The target is an EthD domain-containing protein from Hypocreales.

Target sequence: MMKAYYFLWRRTGMDRNEFIDYYEKPHVDLIILNVPKHDDFRRNYPAWDRSNTADPGLPPFDALTAITYESPAKFSEALATFYSQPFNQIVVEDELRFLDRSRMKFVMVDEIIDQVPENEWRPAPVVVEGAKLIRLIRRPAALDAAEFRKAYESLQAPVIRSAVSSFVDYRRNYVRGSDSHNFTTLELQNDLDRHSVVACDLIEELCFASSADADAALRALDSVGVRTPLLTGMLGRSAIICDQRLRAI

Starting nanobody sequence: EVQLLESGGGEVQPGGSLRLSCAASGSTGRVLLMSWYRQAPGKQREWVSTIMGRPFTLYAESVKGRFTISRDNAKNTLYLQMSSLRAEDTAVYYCARVIRDPGNPGGSYQYWGQGTLVTVKP

Modelled complex:
């Protein structure tokens, strides 16, 4: 499986509901009709007013889109389609109607499904509005990406699991290439490098049966903190309540 | 006009190695991604490998662990290092690039080389 996230900001002059309506209807239809079939296509819309705020290094975004493909071949086919003419012109013009494309970021991730073997991928459940929590985490400066993943999986994930026992799905998405955080500013080498550089090392997703369970989890996560000296200096963007949309093909 | 020219093809024994090169000329745009494809006689062209911006490299399952894609931006050249070659790797290998026209965000175009033949003797 290949998974990527897109961080999206709405264009100037557009309110949140207008942005969601445009994304979910005309834009999603354009993508689904023209791009090779993906295994999962989720749009997560933050409810920032219900969320604990923000690592100052990552401005509040308007959507976090997750896309999963069954293989590198399928992902490469989708890229080739996306960049082909006339579709590339059409999709870029459509994006300009609702996105600030200058802020768009994407990352590829290594997904771990909590307590599910690496070779047993499954889609996350569909949940009601406000029943999904996304955490954005930056690693301590003292750890490289591999050290961070090892420490988080063995030492912090069990603490999260214990403190937030009400989840129905828990995923840890480790950002690929996050070792490039040695740059003092985001370094842009080409369009894909510009879109791939994000000040984030881990994207956690927790799904709940209800919005009340998500709200309780948000409060519990505030209390949990960091339980190991190895993770001292970890910067967690506070938990983000999201309204999720799924379009199966 | 962008021109892509592959080189480095030839005959090799099973288990051998070759390095393919793809030099680009005439490019004035931003390169978004670069790929290798191959076409065996009588078969459809198949995707082999793609390199995108850092750090993303992708491989077809049939070549993963045996082939390595790389680029040299200073020489404007794409490479495919092939090792542990097998008879089924016999094909014409094509490089491709997606290049964005400067000043037009929706003006990306895919360019193809003319191909270089790789023959792995049975």
């Amino acid at each position: 499986m290949m998974k990527a996230y897109y961080f999206l900001w709405r264009r100037t002059g557009m309110d949140r509901n207008e942005f969601i309506d445009y994304y979910e209807k005309p834009h999603v239809d354009l993508i689904i009709l023209n791009v090779p079939k993906h295994d999962d296509f989720r749009r997560n819309y933050p409810a920032w007013d219900r969320s604990n705020t923000a690592d100052p290094g990552l401005p509040p975004f308007d959507a976090l889109t997750a896309i999963t493909y069954e293989s590198p071949a399928k992902f490469s086919e989708a890229l080739a389609t996306f960049y082909s003419q006339p579709f590339n012109q059409i999709v870029v013009e459509d994006e300009l109607r609702f996105l600030d494309r200058s802020r768009m970021k994407f990352v590829m991730v290594d997904e771990i499904i909590d307590q599910v073997p690496e070779n047993e991928w499954r889609p996350a459940p569909v949940v009601v509005e406000g029943a999904k929590l996304i955490r954005l985490i930056r690693r301590p400066a003292a750890l490289d990406a591999a050290e961070f993943r090892k420490a988080y999986e063995s030492l912090q994930a069990p603490v999260i699991r214990s403190a937030v026992s009400s989840f129905v799905d828990y995923r840890r998405n480790y950002v690929r290439g996050s070792d490039s955080h040695n740059f003092t500013t985001l370094e842009l080498q080409n369009d894909l490098d510009r879109h791939s550089v994000v000040a984030c090392d881990l994207i956690e997703e927790l799904c709940f049966a209800s919005s009340a369970d998500a709200d309780a989890a948000l409060r519990a996560l505030d209390s949990v903190g960091v339980r190991t000296p190895l993770l001292t200096g970890m910067l967690g963007r506070s938990a983000i309540i999201c309204d999720q949309r799924l379009r199966a093909i | 006009e962008v021109q892509l020219l592959e080189s480095g093809g030839g005959e090799v024994q099973p288990g051998g190695s070759l390095r393919l090169s793809c030099a680009a000329s005439g490019s004035t745009g931003r390169v978004l991604l670069m790929s290798w494809y191959r076409q065996a006689p009588g078969k459809q062209r198949e995707w082999v490998s793609t390199i995108m911006g850092r750090p993303f490299t992708l491989y077809a399952e049939s070549v993963k662990g045996r082939f390595t894609i790389s680029r040299d931006n200073a020489k404007n050249t794409l490479y495919l290092q092939m090792s542990s070659l097998r008879a089924e790797d016999t094909a014409v290998y094509y490089c491709a690039r997606v290049i964005r026209d400067p000043g037009n965000p929706g003006g990306s175009y895919q360019y193809w080389g003319q191909g270089t033949l790789v023959t792995v003797k049975p």

All structures and binding effects described here are computed predictions, not measurements.

## Mutant 1: L32V and R54Q

Predicted engagement of the target by the L32V/R54Q mutant stays about the same. In a shifted pose, binder Val32 keeps leucine's contact with target Tyr83 and trades Asp191 for Leu186. Binder Gln54 loses the backbone hydrogen bond that arginine makes to target Asp193, which suggests that bond is dispensable. The starting nanobody remains the parent sequence.

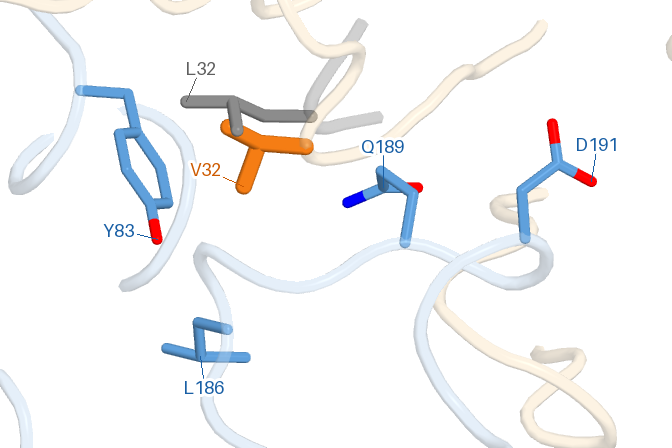
L32V with the old side chain in gray, the new one in orange, and target Tyr83, Leu186 and Asp191 in blue. In every panel, a dashed line is a polar contact in that particular model; a bond that most other predictions lack is treated as absent in the text.

## Mutant 2: L58V

Under L58V, predicted binding is impaired. Binder Leu58, in CDR2, rests against a hydrophobic patch formed by target Met2, Pro72, Phe75 and Met108. The mutant cannot be placed reliably on the target, but valine, one carbon shorter, probably lacks the reach to fill this patch. Leucine stays.

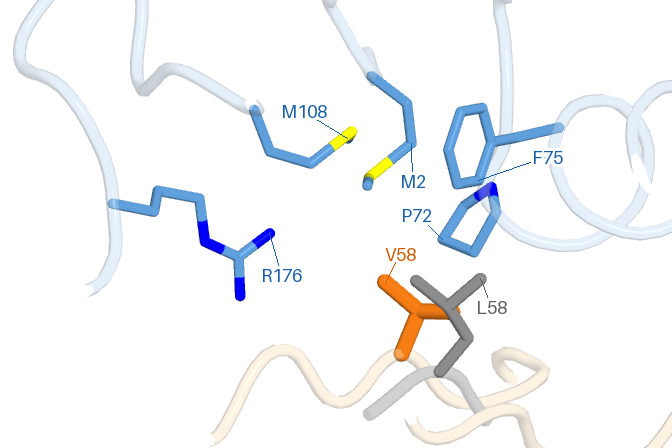
L58V beside target Met2, Pro72, Phe75 and Met108.

## Mutant 3: L58M and V98L

With L58M and V98L, binding drops, according to the model. The mutations alter both the leucine on that hydrophobic patch and the CDR3 valine touching target Tyr83. Both replacements are nonpolar, so shape may be the problem, though without a dependable pose neither can be singled out. The pair is discarded.

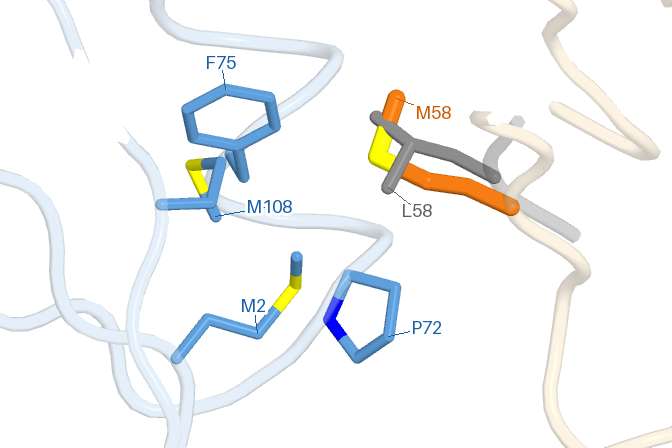
L58M with target Met2, Pro72, Phe75 and Met108.

## Mutant 4: M52E

The predicted effect of M52E on binding is negative. In the parent sequence, Met52 of CDR2 lies against target Phe75 and Leu192. The mutant's binding mode is uncertain, but burying a carboxylate between such nonpolar neighbors would strip away its water with little in return. Methionine is retained.

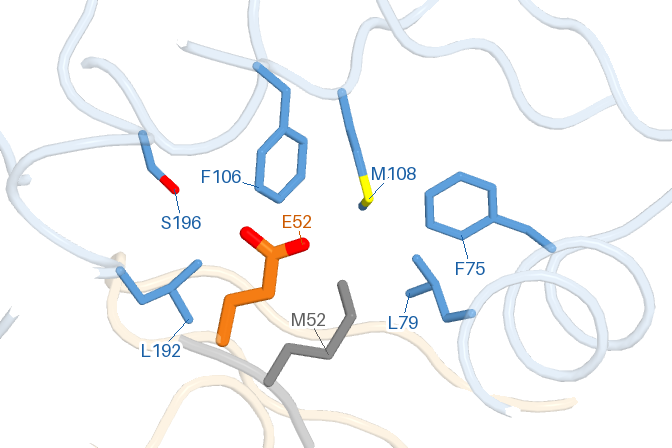
M52E among target Phe75, Leu79, Met108 and Leu192.

## Mutant 5: M52V and R54Q

Modelled engagement by the M52V/R54Q mutant wanes, and no trustworthy pose emerges. Since R54Q is tolerated alongside L32V, suspicion falls on binder Val52, which may be too short to reach target Phe75 and Leu192 as methionine does. The pair does not isolate that effect, and neither mutation is kept.

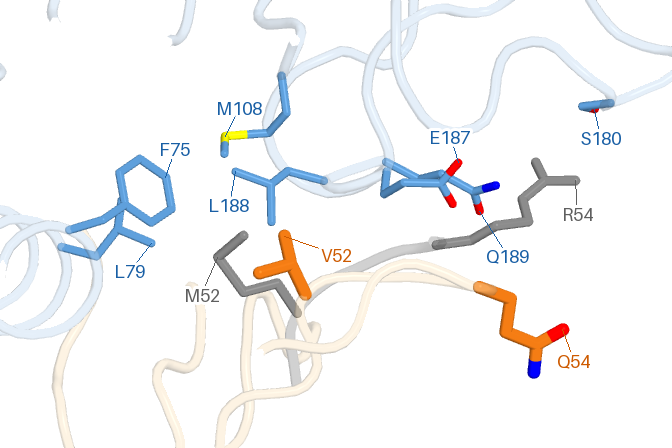
M52V and R54Q with target Phe75, Leu79, Met108 and Gln189.

## Mutant 6: R54N and P55G

Binding under R54N and P55G is predicted to be impaired. In the parent sequence, the backbone of binder Arg54 hydrogen-bonds to target Asp193, and binder Pro55 touches target Gly177. Replacing rigid proline with flexible glycine could loosen CDR2, but the mutant's structure is too uncertain to confirm this. Both mutations are set aside.

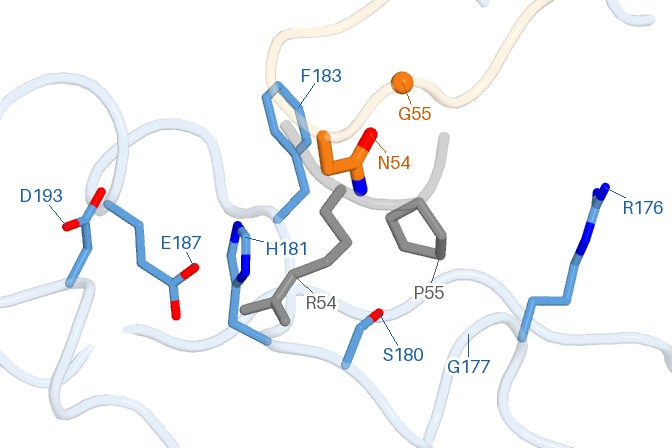
R54N and P55G near target Arg176, Gly177 and Asp193.

## Mutant 7: V98I and G106L

With V98I and G106L, both in CDR3, modelled binding rises sharply. Binder Ile98 keeps the contact with target Tyr83 and adds Ala80. Where binder Gly106 only grazes the target, leucine settles onto the target's helical Val92 and Leu96. The added hydrophobic burial plausibly outweighs a lost contact between binder Leu33 and target Tyr83, though each mutation's share is unknown. This mutant becomes the parent sequence.

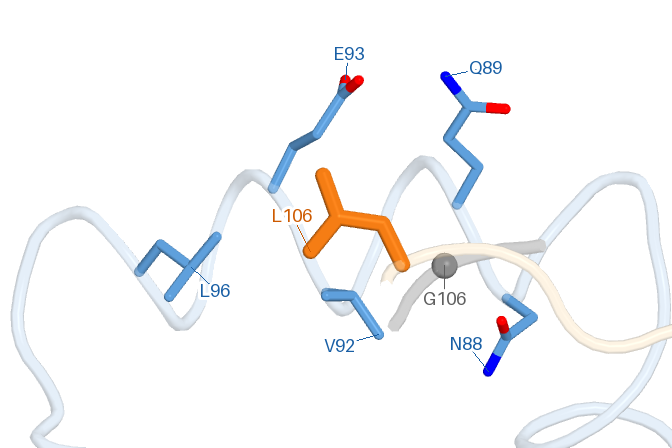
G106L beside target Asn88, Gln89, Val92 and Leu96.

## Mutant 8: R54A and S108L

The computed effect of R54A and S108L on binding is strongly negative. Binder Ala54 gives up only a glancing contact with target His181. Binder Ser108, however, hydrogen-bonds to target Gln85, Asn88 and the Tyr83 backbone. Leucine, lacking a hydroxyl, leans on the latter two residues and keeps only the backbone bond to Gln85. The pose shifts, and binder Arg100 loses its salt bridge to target Asp191. Disrupted polar contacts are a likely cause, and the parent sequence stands.

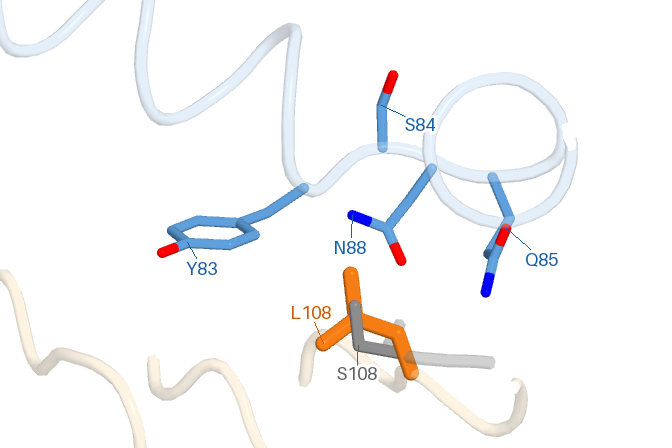
S108L with target Tyr83, Ser84, Gln85 and Asn88.

## Mutant 9: R30S and L32W

Predicted engagement by the R30S/L32W mutant falls steeply. Both CDR1 positions leave target Asp191: binder Ser30 moves to target Gln189, while binder Trp32 also abandons target Tyr83 for Asn190 and Leu192. The nanobody repositions, perhaps because the bulky indole does not fit where leucine does, although losing arginine may contribute. Neither mutation goes forward.

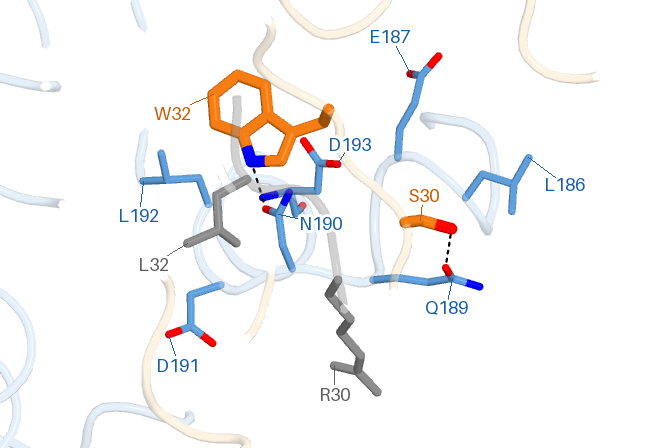
R30S and L32W near target Gln189, Asn190, Asp191 and Leu192.

## Mutant 10: M52L and R54N

Under M52L and R54N, computed binding is impaired. Binder Met52 now contacts target Leu79, Met108 and Leu192, whereas leucine misses Met108. Binder Asn54 makes no steady contact, but arginine has little to lose there. Methionine's longer, flexible chain seems to suit this surface better, and the parent sequence is unchanged.

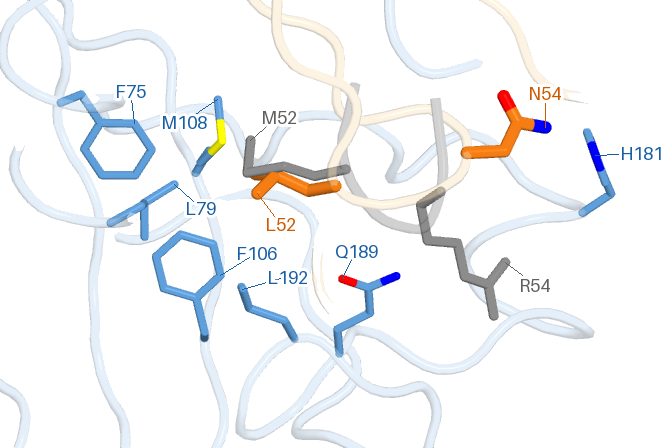
M52L and R54N with target Leu79, Met108, His181 and Leu192.

## Mutant 11: L33W and S108G

With L33W and S108G, binding drops heavily in the model, which finds no convincing pose. Tryptophan may crowd the spot where binder Leu33 meets target Leu79. Glycine at binder position 108 removes the hydroxyl that bonds to target Asn88 and the Tyr83 backbone. Either could be responsible, and both are dropped.

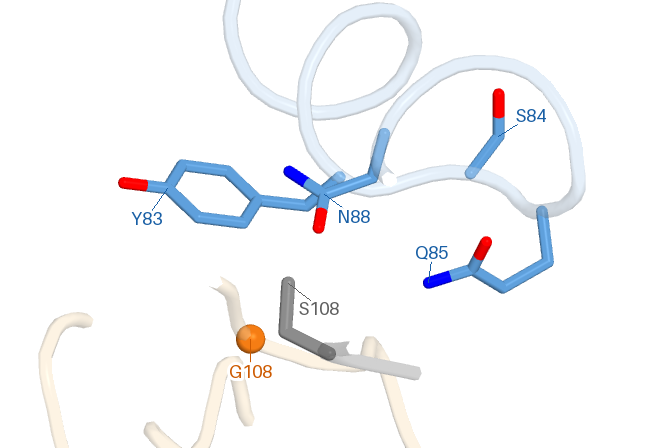
S108G beside target Tyr83, Ser84, Gln85 and Asn88.

## Mutant 12: L32I and T57L

The predicted effect of L32I and T57L on binding is positive. Binder Ile32 stays on target Tyr83 but leaves Asp191. In CDR2, Leu57 just brushes target Arg176, where threonine has no steady contact, and binder Leu58 parts from target Met2. These contacts do not explain the gain. Both mutations join the parent sequence.

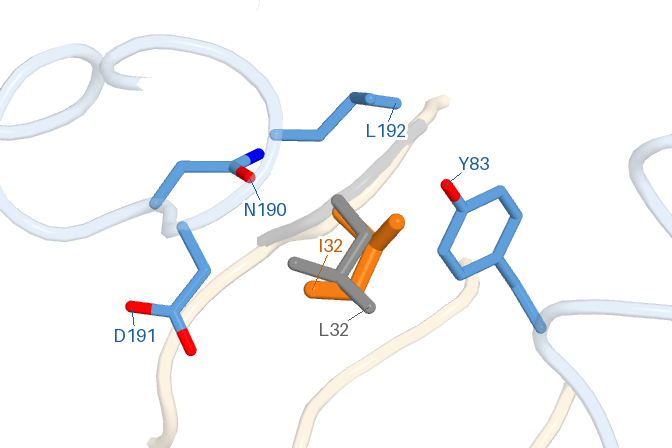
L32I with target Tyr83, Asn190, Asp191 and Leu192.

## Mutant 13: G107L

Modelled engagement by the G107L mutant intensifies. Glycine at this CDR3 position only skims target Gln85 and Asn88, while leucine lies against Gln89 and Val92 on a target helix. Covering that surface apparently more than repays the loss of a hydrogen bond from binder Ser108 to target Asn88. G107L is carried forward.

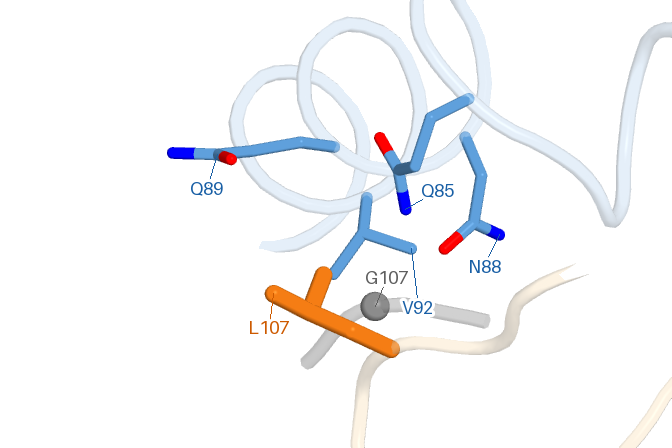
G107L near target Gln85, Asn88, Gln89 and Val92.

## Mutant 14: L107F

Under L107F, predicted binding is essentially preserved. Phenylalanine covers the same target residues as leucine, Gln89 and Val92. The site seems to accept either an aliphatic or an aromatic group, with no reward for extra bulk. The parent sequence keeps leucine.

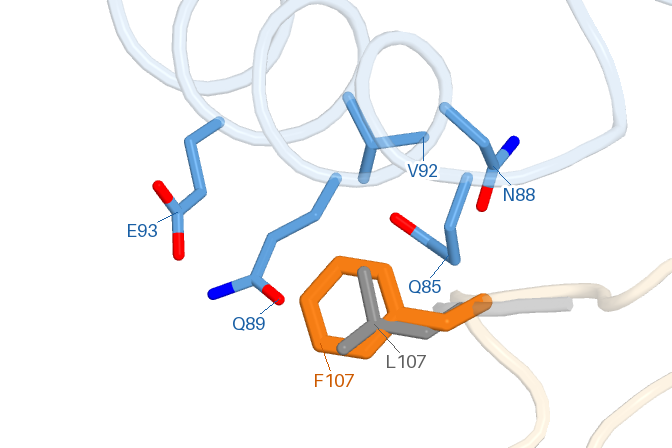
L107F beside target Gln89, Val92 and Glu93.

## Mutant 15: V31S and I32F

With V31S and I32F, computed binding drops. In the parent sequence, binder Val31 and Ile32 both make backbone hydrogen bonds to target Asn190. The mutant shifts and loses both, and its Phe32 touches target Asn190 and Leu192 but not Tyr83. The resemblance to L32W suggests that aromatic rings fit poorly here, though neither is tested alone. The pair is not kept.

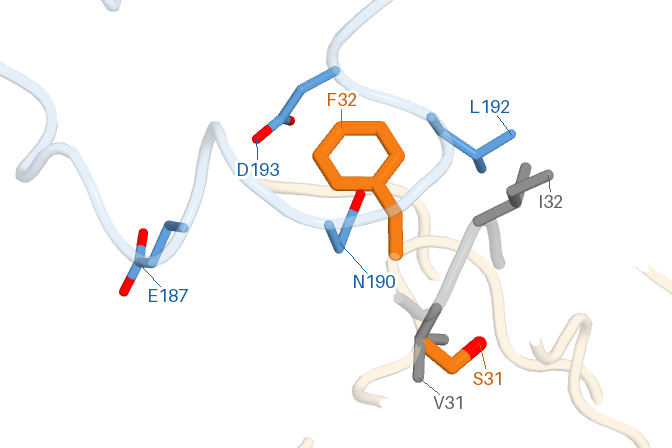
V31S and I32F, with the old binder laid onto the new pose, near target Asn190 and Leu192.

## Mutant 16: I32L and R100P

The modelled effect of I32L and R100P on binding is negative. Binder Leu32 keeps target Tyr83 and touches Asp191, but loses Leu192 and the backbone bond to Asn190. Proline in CDR3 removes the salt bridge to target Asp191, along with a possible repulsion from target Arg101. Either mutation could account for the decline, and the parent sequence stands.

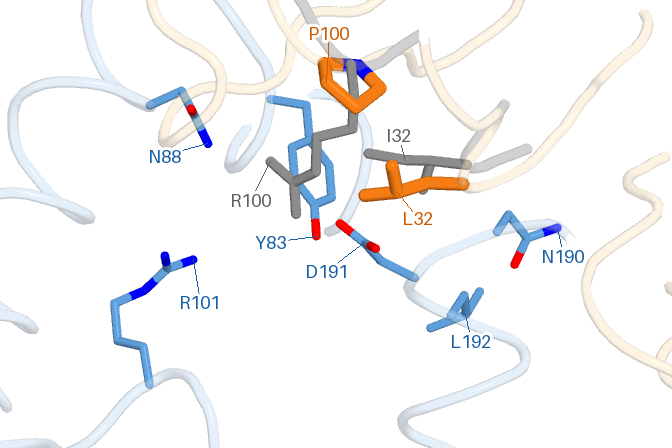
I32L and R100P with target Tyr83, Arg101, Asn190 and Asp191.

## Mutant 17: L33V and L107G

Predicted engagement by the L33V/L107G mutant weakens greatly. Binder Val33 scarcely reaches target Leu79, binder Gly107 leaves target Gln89 and Val92 uncovered, and the pose shifts. Reversing the favorable G107L probably explains part of the loss, and the shorter side chain at position 33 may add to it. Neither mutation is adopted.

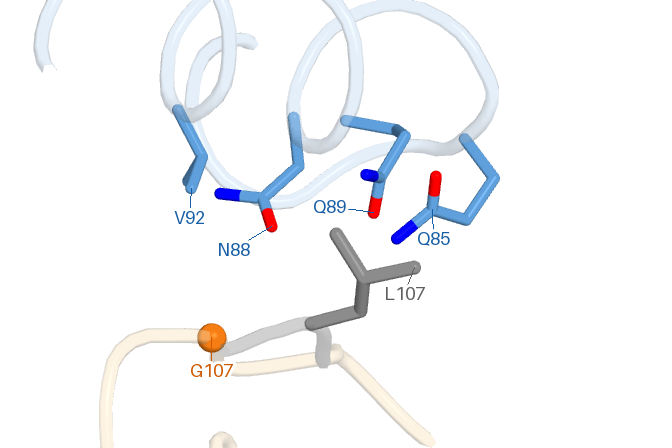
L107G near target Gln85, Asn88, Gln89 and Val92.

## What the predictions favor

The best design is mutant 13, which carries L32I, T57L, V98I, G106L and G107L. It has a confidently modelled interface and is predicted to bind far better than the starting nanobody.

Its sequence: EVQLLESGGGEVQPGGSLRLSCAASGSTGRVILMSWYRQAPGKQREWVSTIMGRPFLLYAESVKGRFTISRDNAKNTLYLQMSSLRAEDTAVYYCARIIRDPGNPLLSYQYWGQGTLVTVKP

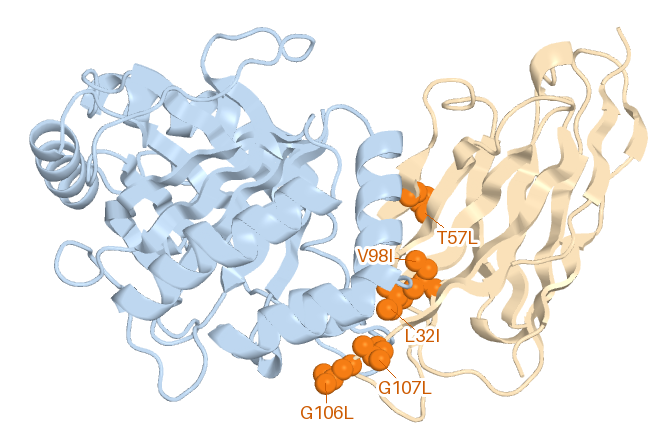
The whole final complex, with the target in pale blue, the binder in pale orange and the side chains that differ from the start as orange spheres.

The predictions favor well-fitted hydrophobic side chains along the target's helices. Binder Leu33 and Met52 cover target Leu79, binder Ile32 and Ile98 meet target Tyr83, and binder Leu58 sits on target Phe75 and Met2. Framework Trp47, never varied, lies across target Pro72, Ala73 and Ser76. Binder position 107 does well with leucine or phenylalanine against target Gln89 and Val92. The roles of binder Leu57 and Leu106 are less certain, since neither is tested alone or appears among the final model's main contacts.

The predictions also favor keeping the polar anchors: binder Ser108 bonding to target Tyr83, Gln85 and Asn88, binder Arg30 and Arg100 pairing with target Asp191, and the CDR1 backbone bonding to target Asn190.

On the binder, they argue most directly against glutamate at 52, valine at 58 and glycine at 107. With the caution that paired mutations require, they also advise against aromatic rings at 32, a larger or smaller residue at 33, and replacing Met52, Arg100 or Ser108.